User: What is the target, and where does the binder sit?

Reply: It is a dinitrogenase iron-molybdenum cofactor biosynthesis protein from Thermoproteaceae, possibly a single domain of it. The site is largely helical, with exposed leucines among arginines and polar side chains, and histidines on nearby loops.

User: The target sequence is MKLTVIVDSENRVTGPGEGEYILIYEVNGDAVGLIGKEPNPALQAEMHRGLYALRRVKELGADSLIVSEIGRPGFNLAKSLNLKVYIVPEGVSADDAVKMVISGKVNVANAPTHEHGHHEHGLEFR

The starting design, an 85-residue minibinder, is SEPREEALREVVERLRDALIREHERTPENPDQLEDMIEQASFILEIGFEDFEFIRSVISYMLSVVRENGIAKELEEIMEEILAIL

How do they meet?

Reply: The structures and binding effects here are all computed, with none tested experimentally. On binder helix 2, D31, E34 and D35 form salt bridges with the target's R72, and F42 lies against its H48, L51, Y52 and R55. Helix 3 adds F53 and Y60. This is our initial working design.

User: Is the binder predicted to bind better with F42M?

Reply: No, far worse. The ring that covered the target's H48, L51, Y52 and R55 becomes a flexible chain, and no reliable pose emerges. That stretch probably needs a broad, rigid side chain.

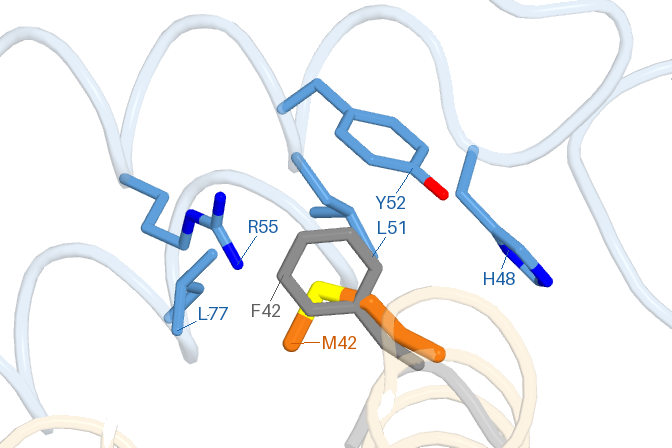
F42M near target H48, L51, Y52 and R55, with the old side chain gray, the new one orange and target residues blue. In every panel, a dashed line is a polar contact in that particular model; the discussion ignores those that don't recur across predictions.

User: Will the target be bound less tightly after E24V?

Reply: No, about equally tightly in the prediction, so the working design stays. Neither residue at this helix 1 position holds a steady target contact. Binder D31 loses its backbone hydrogen bond to target R72, apparently at little cost.

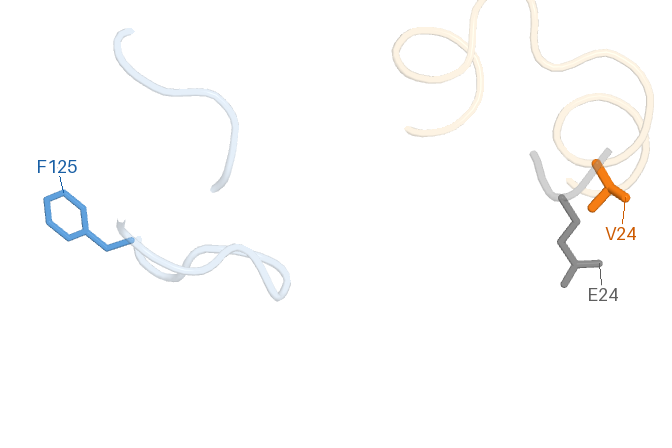
E24V with target F125.

User: What does E34K/D50E/Y60E do to binding?

Reply: It is predicted to weaken binding greatly, leaving no dependable pose. Binder E34 paired with target R72, which lysine could repel. Position 50 stays acidic near target E59, and Y60 gives up the ring that met target K79 and S80. Any of these could contribute.

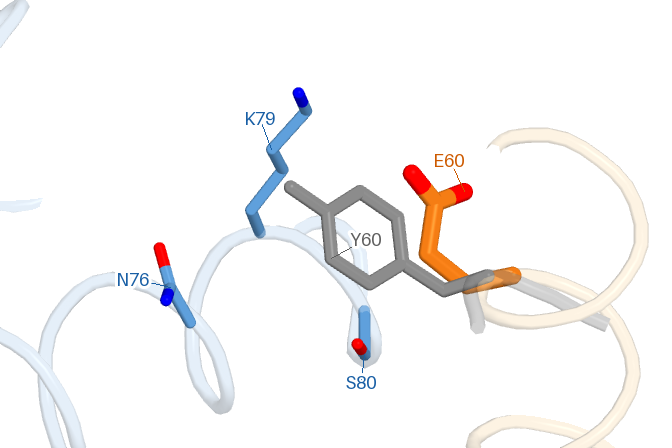
Y60E with target N76, K79 and S80.

User: Does S56G improve binding?

Reply: No, predicted binding is far worse. This helix 3 serine only grazed the target's S80 and L81. Glycine makes a backbone hydrogen bond to target N76, but the pose shifts, breaking binder E34's salt bridge to R72 and E45's hydrogen bond to H48. Glycine may loosen the helix.

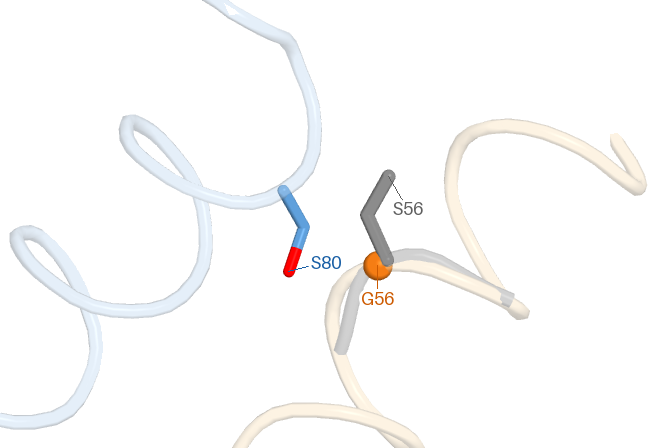
S56G with target S80, the old binder overlaid on the new pose.

User: Is the target held less tightly after E24I/I37V/F53L?

Reply: Yes, much less tightly in the model. Position 24 remains out of contact, and valine at 37 loses target L123. F53 touched the target's R55, L77 and L81, whereas leucine misses L77. Two polar links to target R72 also go, so the loss may be shared.

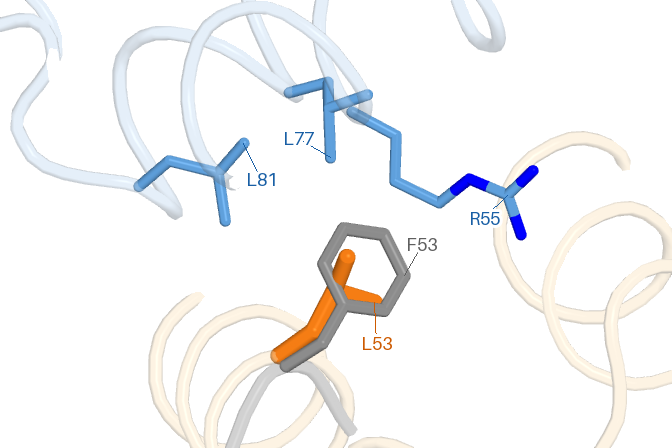
F53L with target R55, L77 and L81.

User: How does I20V/F53L/Y60H affect binding?

Reply: It is predicted to weaken it sharply. Position 20 has no steady contact either way, and leucine at 53 keeps only target R55. Histidine at 60 hydrogen-bonds to target S80 but leaves K79. Reduced coverage by helix 3 is a plausible cause.

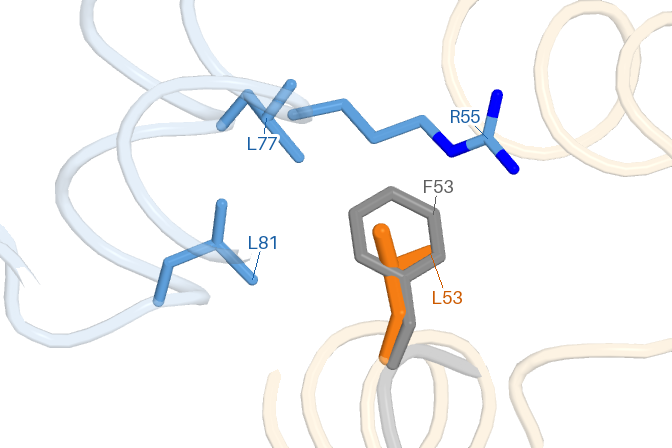
F53L beside target R55, L77 and L81.

User: Does the binder do better with E34K/I37L/F53D?

Reply: No, its predicted binding is worse. Lysine at 34 trades the salt bridge with target R72 for contact with H116, binder D31 also leaves R72, and leucine at 37 loses target L123. Aspartate at 53 pairs with target R55 and touches L81 but not L77. The new pairing seems insufficient to compensate.

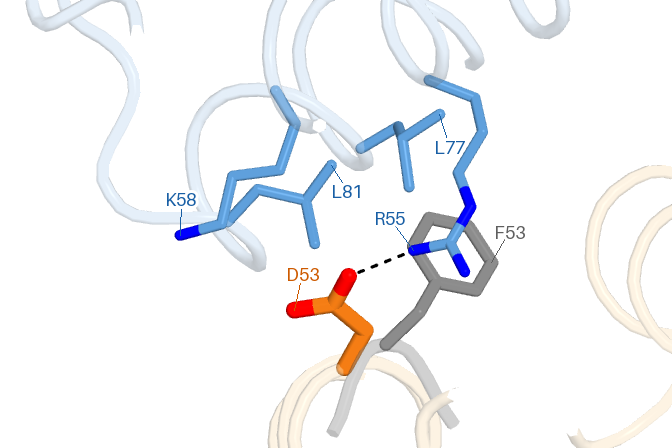
F53D with target R55, K58, L77 and L81.

User: Will E22L loosen the hold on the target?

Reply: No, binding is predicted to be tighter, and this becomes the working design. Neither side chain at this helix 1 position steadily touches the target, and binder D31 loses its backbone hydrogen bond to target R72. The contacts don't explain the gain.

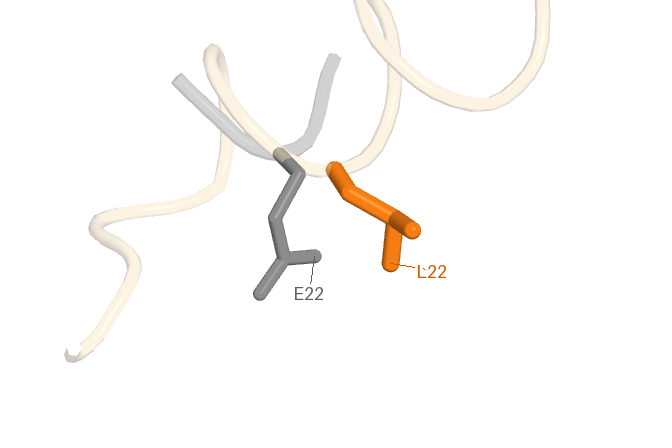
E22L, with no target residue close enough to draw.

User: What does D31H/F53L/Y60N do?

Reply: It greatly weakens predicted binding. Histidine at 31 still touches target R72, but without the salt bridge. Leucine at 53 loses the target's L77 and L81, and asparagine at 60 keeps S80 but not K79. F53L has now featured in three large losses, though never alone.

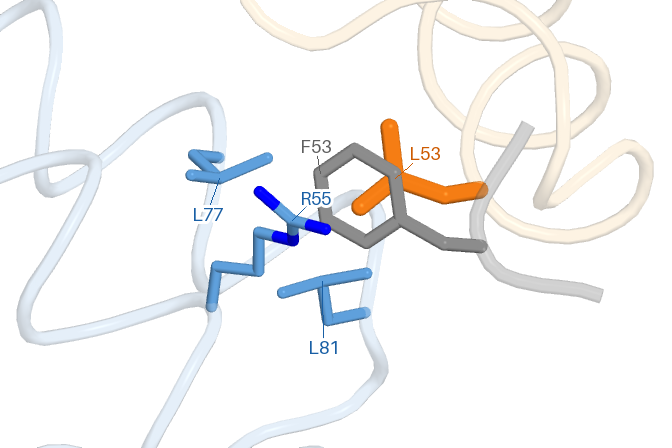
F53L alongside target R55, L77 and L81.

User: Is binding better with D31N/Q39F/A83S?

Reply: Yes, better by prediction, and all three substitutions join the working design. Q39, on helix 2, hydrogen-bonded to target S80, while phenylalanine nestles among the target's L51, P73, N76 and L77. Asparagine at 31 stays against target R72, shedding both the salt bridge and a like charge near E115. Position 83 makes no steady contact. Covering that mostly nonpolar patch is a likely benefit, but this step doesn't isolate it.

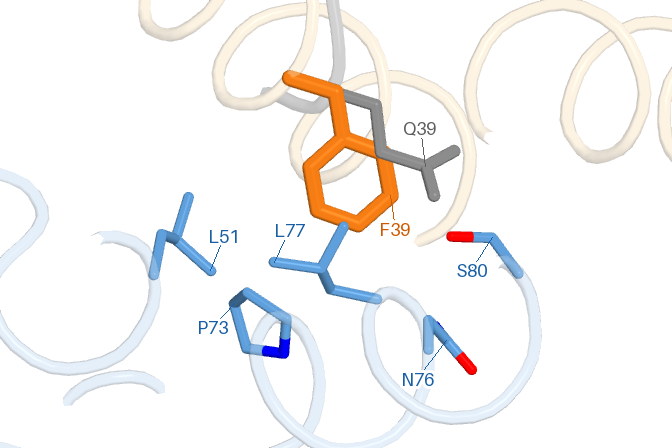
Q39F with target L51, P73, N76, L77 and S80.

User: Will the target be bound less tightly after F39L/F42V/Y60H?

Reply: Yes, far less tightly in the model. Leucine at 39 loses target L51 and P73, valine at 42 exchanges all its former partners for target L77, and histidine at 60 loses target N76. The pose shifts, perhaps because the smaller side chains cannot fill the same space.

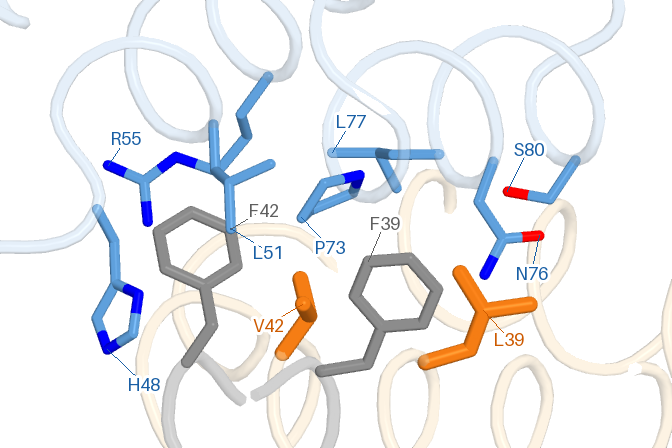
F39L/F42V with target H48, L51, R55, P73, N76 and L77.

User: What does D50A do to binding?

Reply: It weakens predicted binding. This loop aspartate sat near the target's like-charged E59, and alanine makes no steady contact. Removing repulsion would ordinarily help, so the contacts leave this unexplained. Aspartate might support the loop's shape.

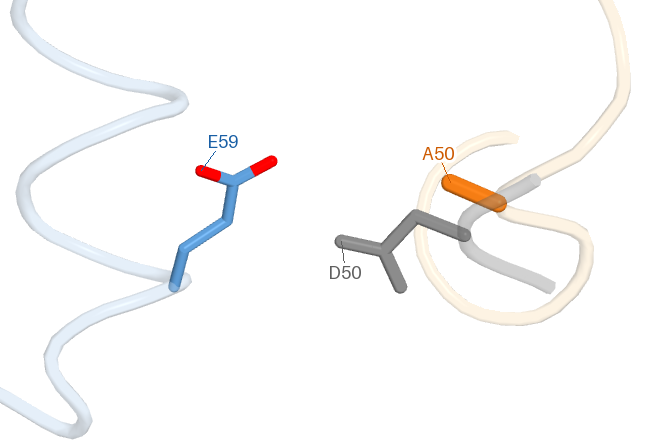
D50A with target E59.

User: Does E38Y/F39Y/E45Y make the binder bind better?

Reply: No, the prediction is far worse. Tyrosines at 38 and 45 touch more of the target but lose the glutamates' hydrogen bonds to its H48 and Y52. Tyrosine at 39 hydrogen-bonds to the backbone of target P73 while leaving L51, N76 and L77. Its hydroxyl may suit that patch poorly, or the added bulk may crowd helix 2.

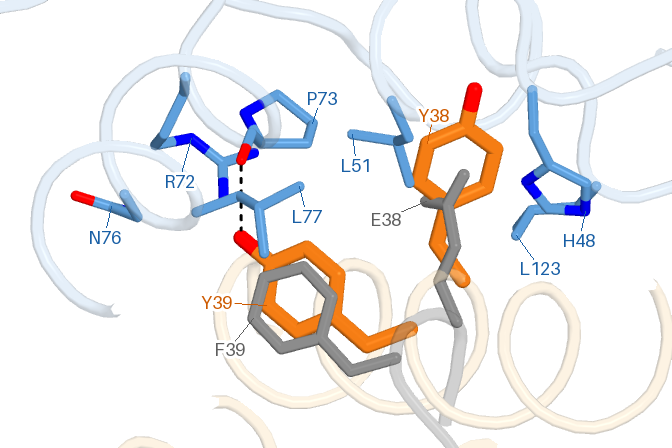
E38Y/F39Y with target H48, L51, R72, P73, N76 and L77.

User: Is the target bound less tightly with N31F/S41A/F53I?

Reply: Yes, much less tightly, as modeled. Phenylalanine at 31 loses target R72, while position 41 just brushes target H48 either way. Isoleucine at 53 keeps target R55 and L81 but misses L77, as leucine and aspartate did, which suggests the ring supplies that reach.

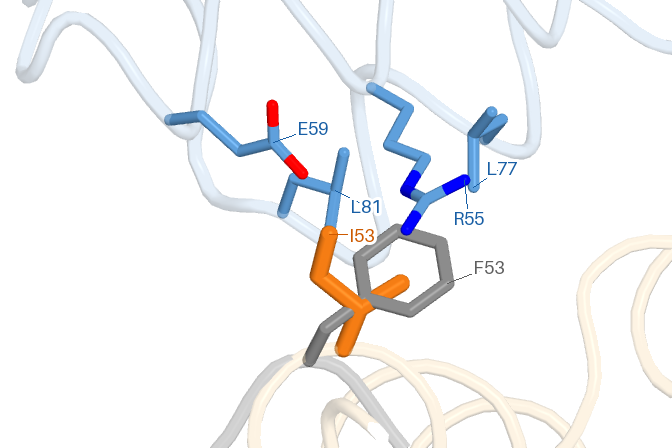
F53I with target R55, E59, L77 and L81.

User: What effect does V11A/F48V/Y60W have?

Reply: It strengthens predicted binding, and the working design takes all three. Binder positions 11 and 48 have no steady target contact before or after. Tryptophan at 60 keeps the tyrosine's contacts with target N76 and S80 but leaves K79. Binder D50 now lies against target R55 and forms a salt bridge. The larger ring or that pairing may help, but no one substitution can be credited.

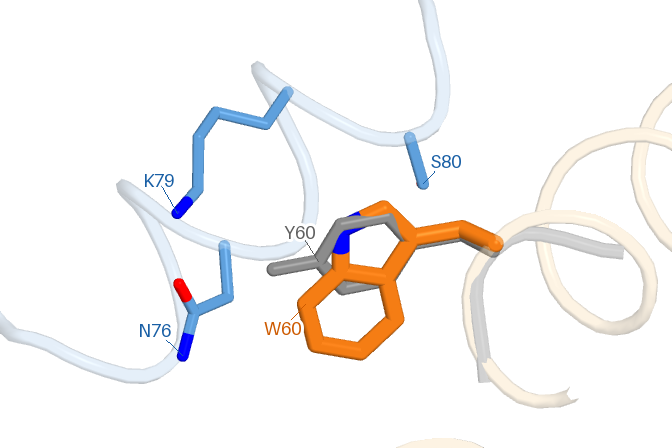
Y60W with target N76, K79 and S80.

User: Does binding improve with Q32P/F39I/W60Y?

Reply: No, it is predicted to be worse. Isoleucine at 39 retains only target L77, and tyrosine at 60 regains target K79 but loses N76. Position 32 stays out of contact, though proline could disturb helix 2. Lost coverage and helix strain are both plausible.

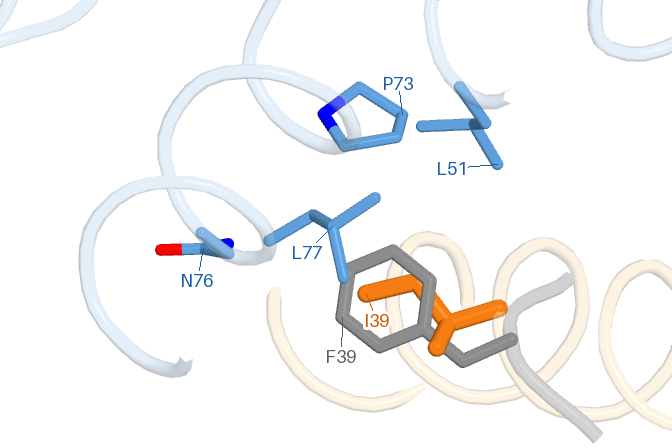
F39I with target L51, P73, N76 and L77.

User: Will N31D/F39Q/S83A leave the target less tightly bound?

Reply: Yes, far less tightly in the prediction. Aspartate at 31 restores the salt bridge with target R72, and position 83 remains out of contact. Glutamine at 39 hydrogen-bonds to target S80 and the N76 backbone but gives up the ring's snug fit against L51, P73 and L77. Undoing the earlier trio supports its value, and suggests these polar bonds cannot replace the nonpolar contact.

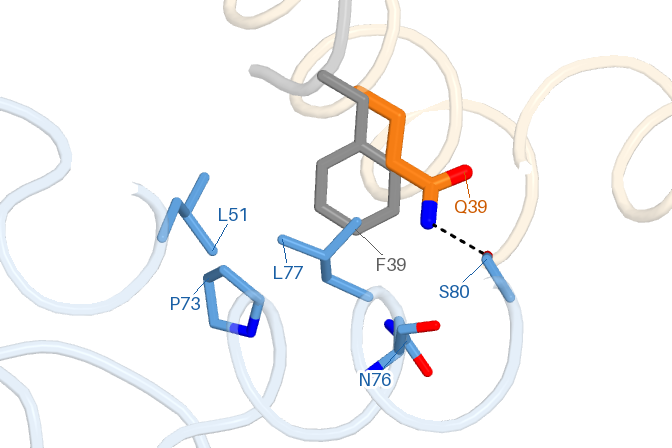
F39Q with target L51, P73, N76, L77 and S80.

User: Which design is best overall?

Reply: The one carrying V11A/E22L/D31N/Q39F/F48V/Y60W/A83S. It is predicted to bind far better than the start, with a confidently modeled interface.

Its sequence is SEPREEALREAVERLRDALIRLHERTPENPNQLEDMIEFASFILEIGVEDFEFIRSVISWMLSVVRENGIAKELEEIMEEILSIL

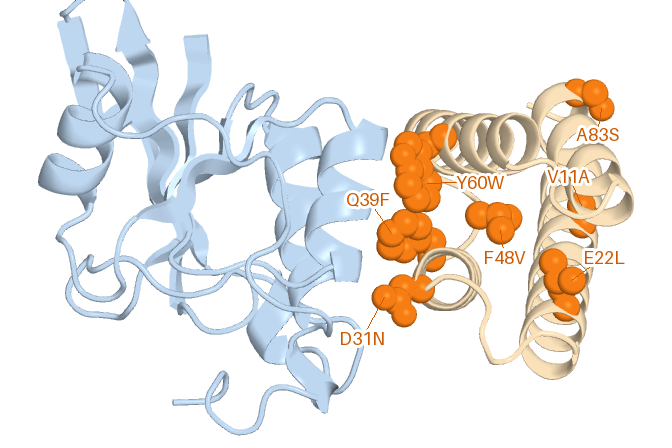
The final complex, with the target pale blue, the binder pale orange and side chains that differ from the start as orange spheres.

User: What does this target want from a binder?

Reply: The predictions favor an aromatic center. Binder F39 covers target L51, P73, N76 and L77, F42 covers H48, L51, Y52 and R55, and F53 spans R55, L77 and L81. W60 adds a large ring against target N76 and S80, and I46 a nonpolar side chain against Y52 and R55. The evidence is cleanest for F42, the only one of these rings replaced alone.

Around that center, they favor acidic partners: binder E34 and D35 for target R72, D50 for R55, and E38 and E45 hydrogen-bonding to H48 and Y52. Binder position 31 can be a neutral asparagine.

They disfavor methionine at binder position 42, alanine at 50 and glycine at 56. From combined substitutions, and so less certainly, they also advise against lysine at 34, smaller or more polar replacements for the interface rings, and giving up nonpolar coverage for an extra hydrogen bond.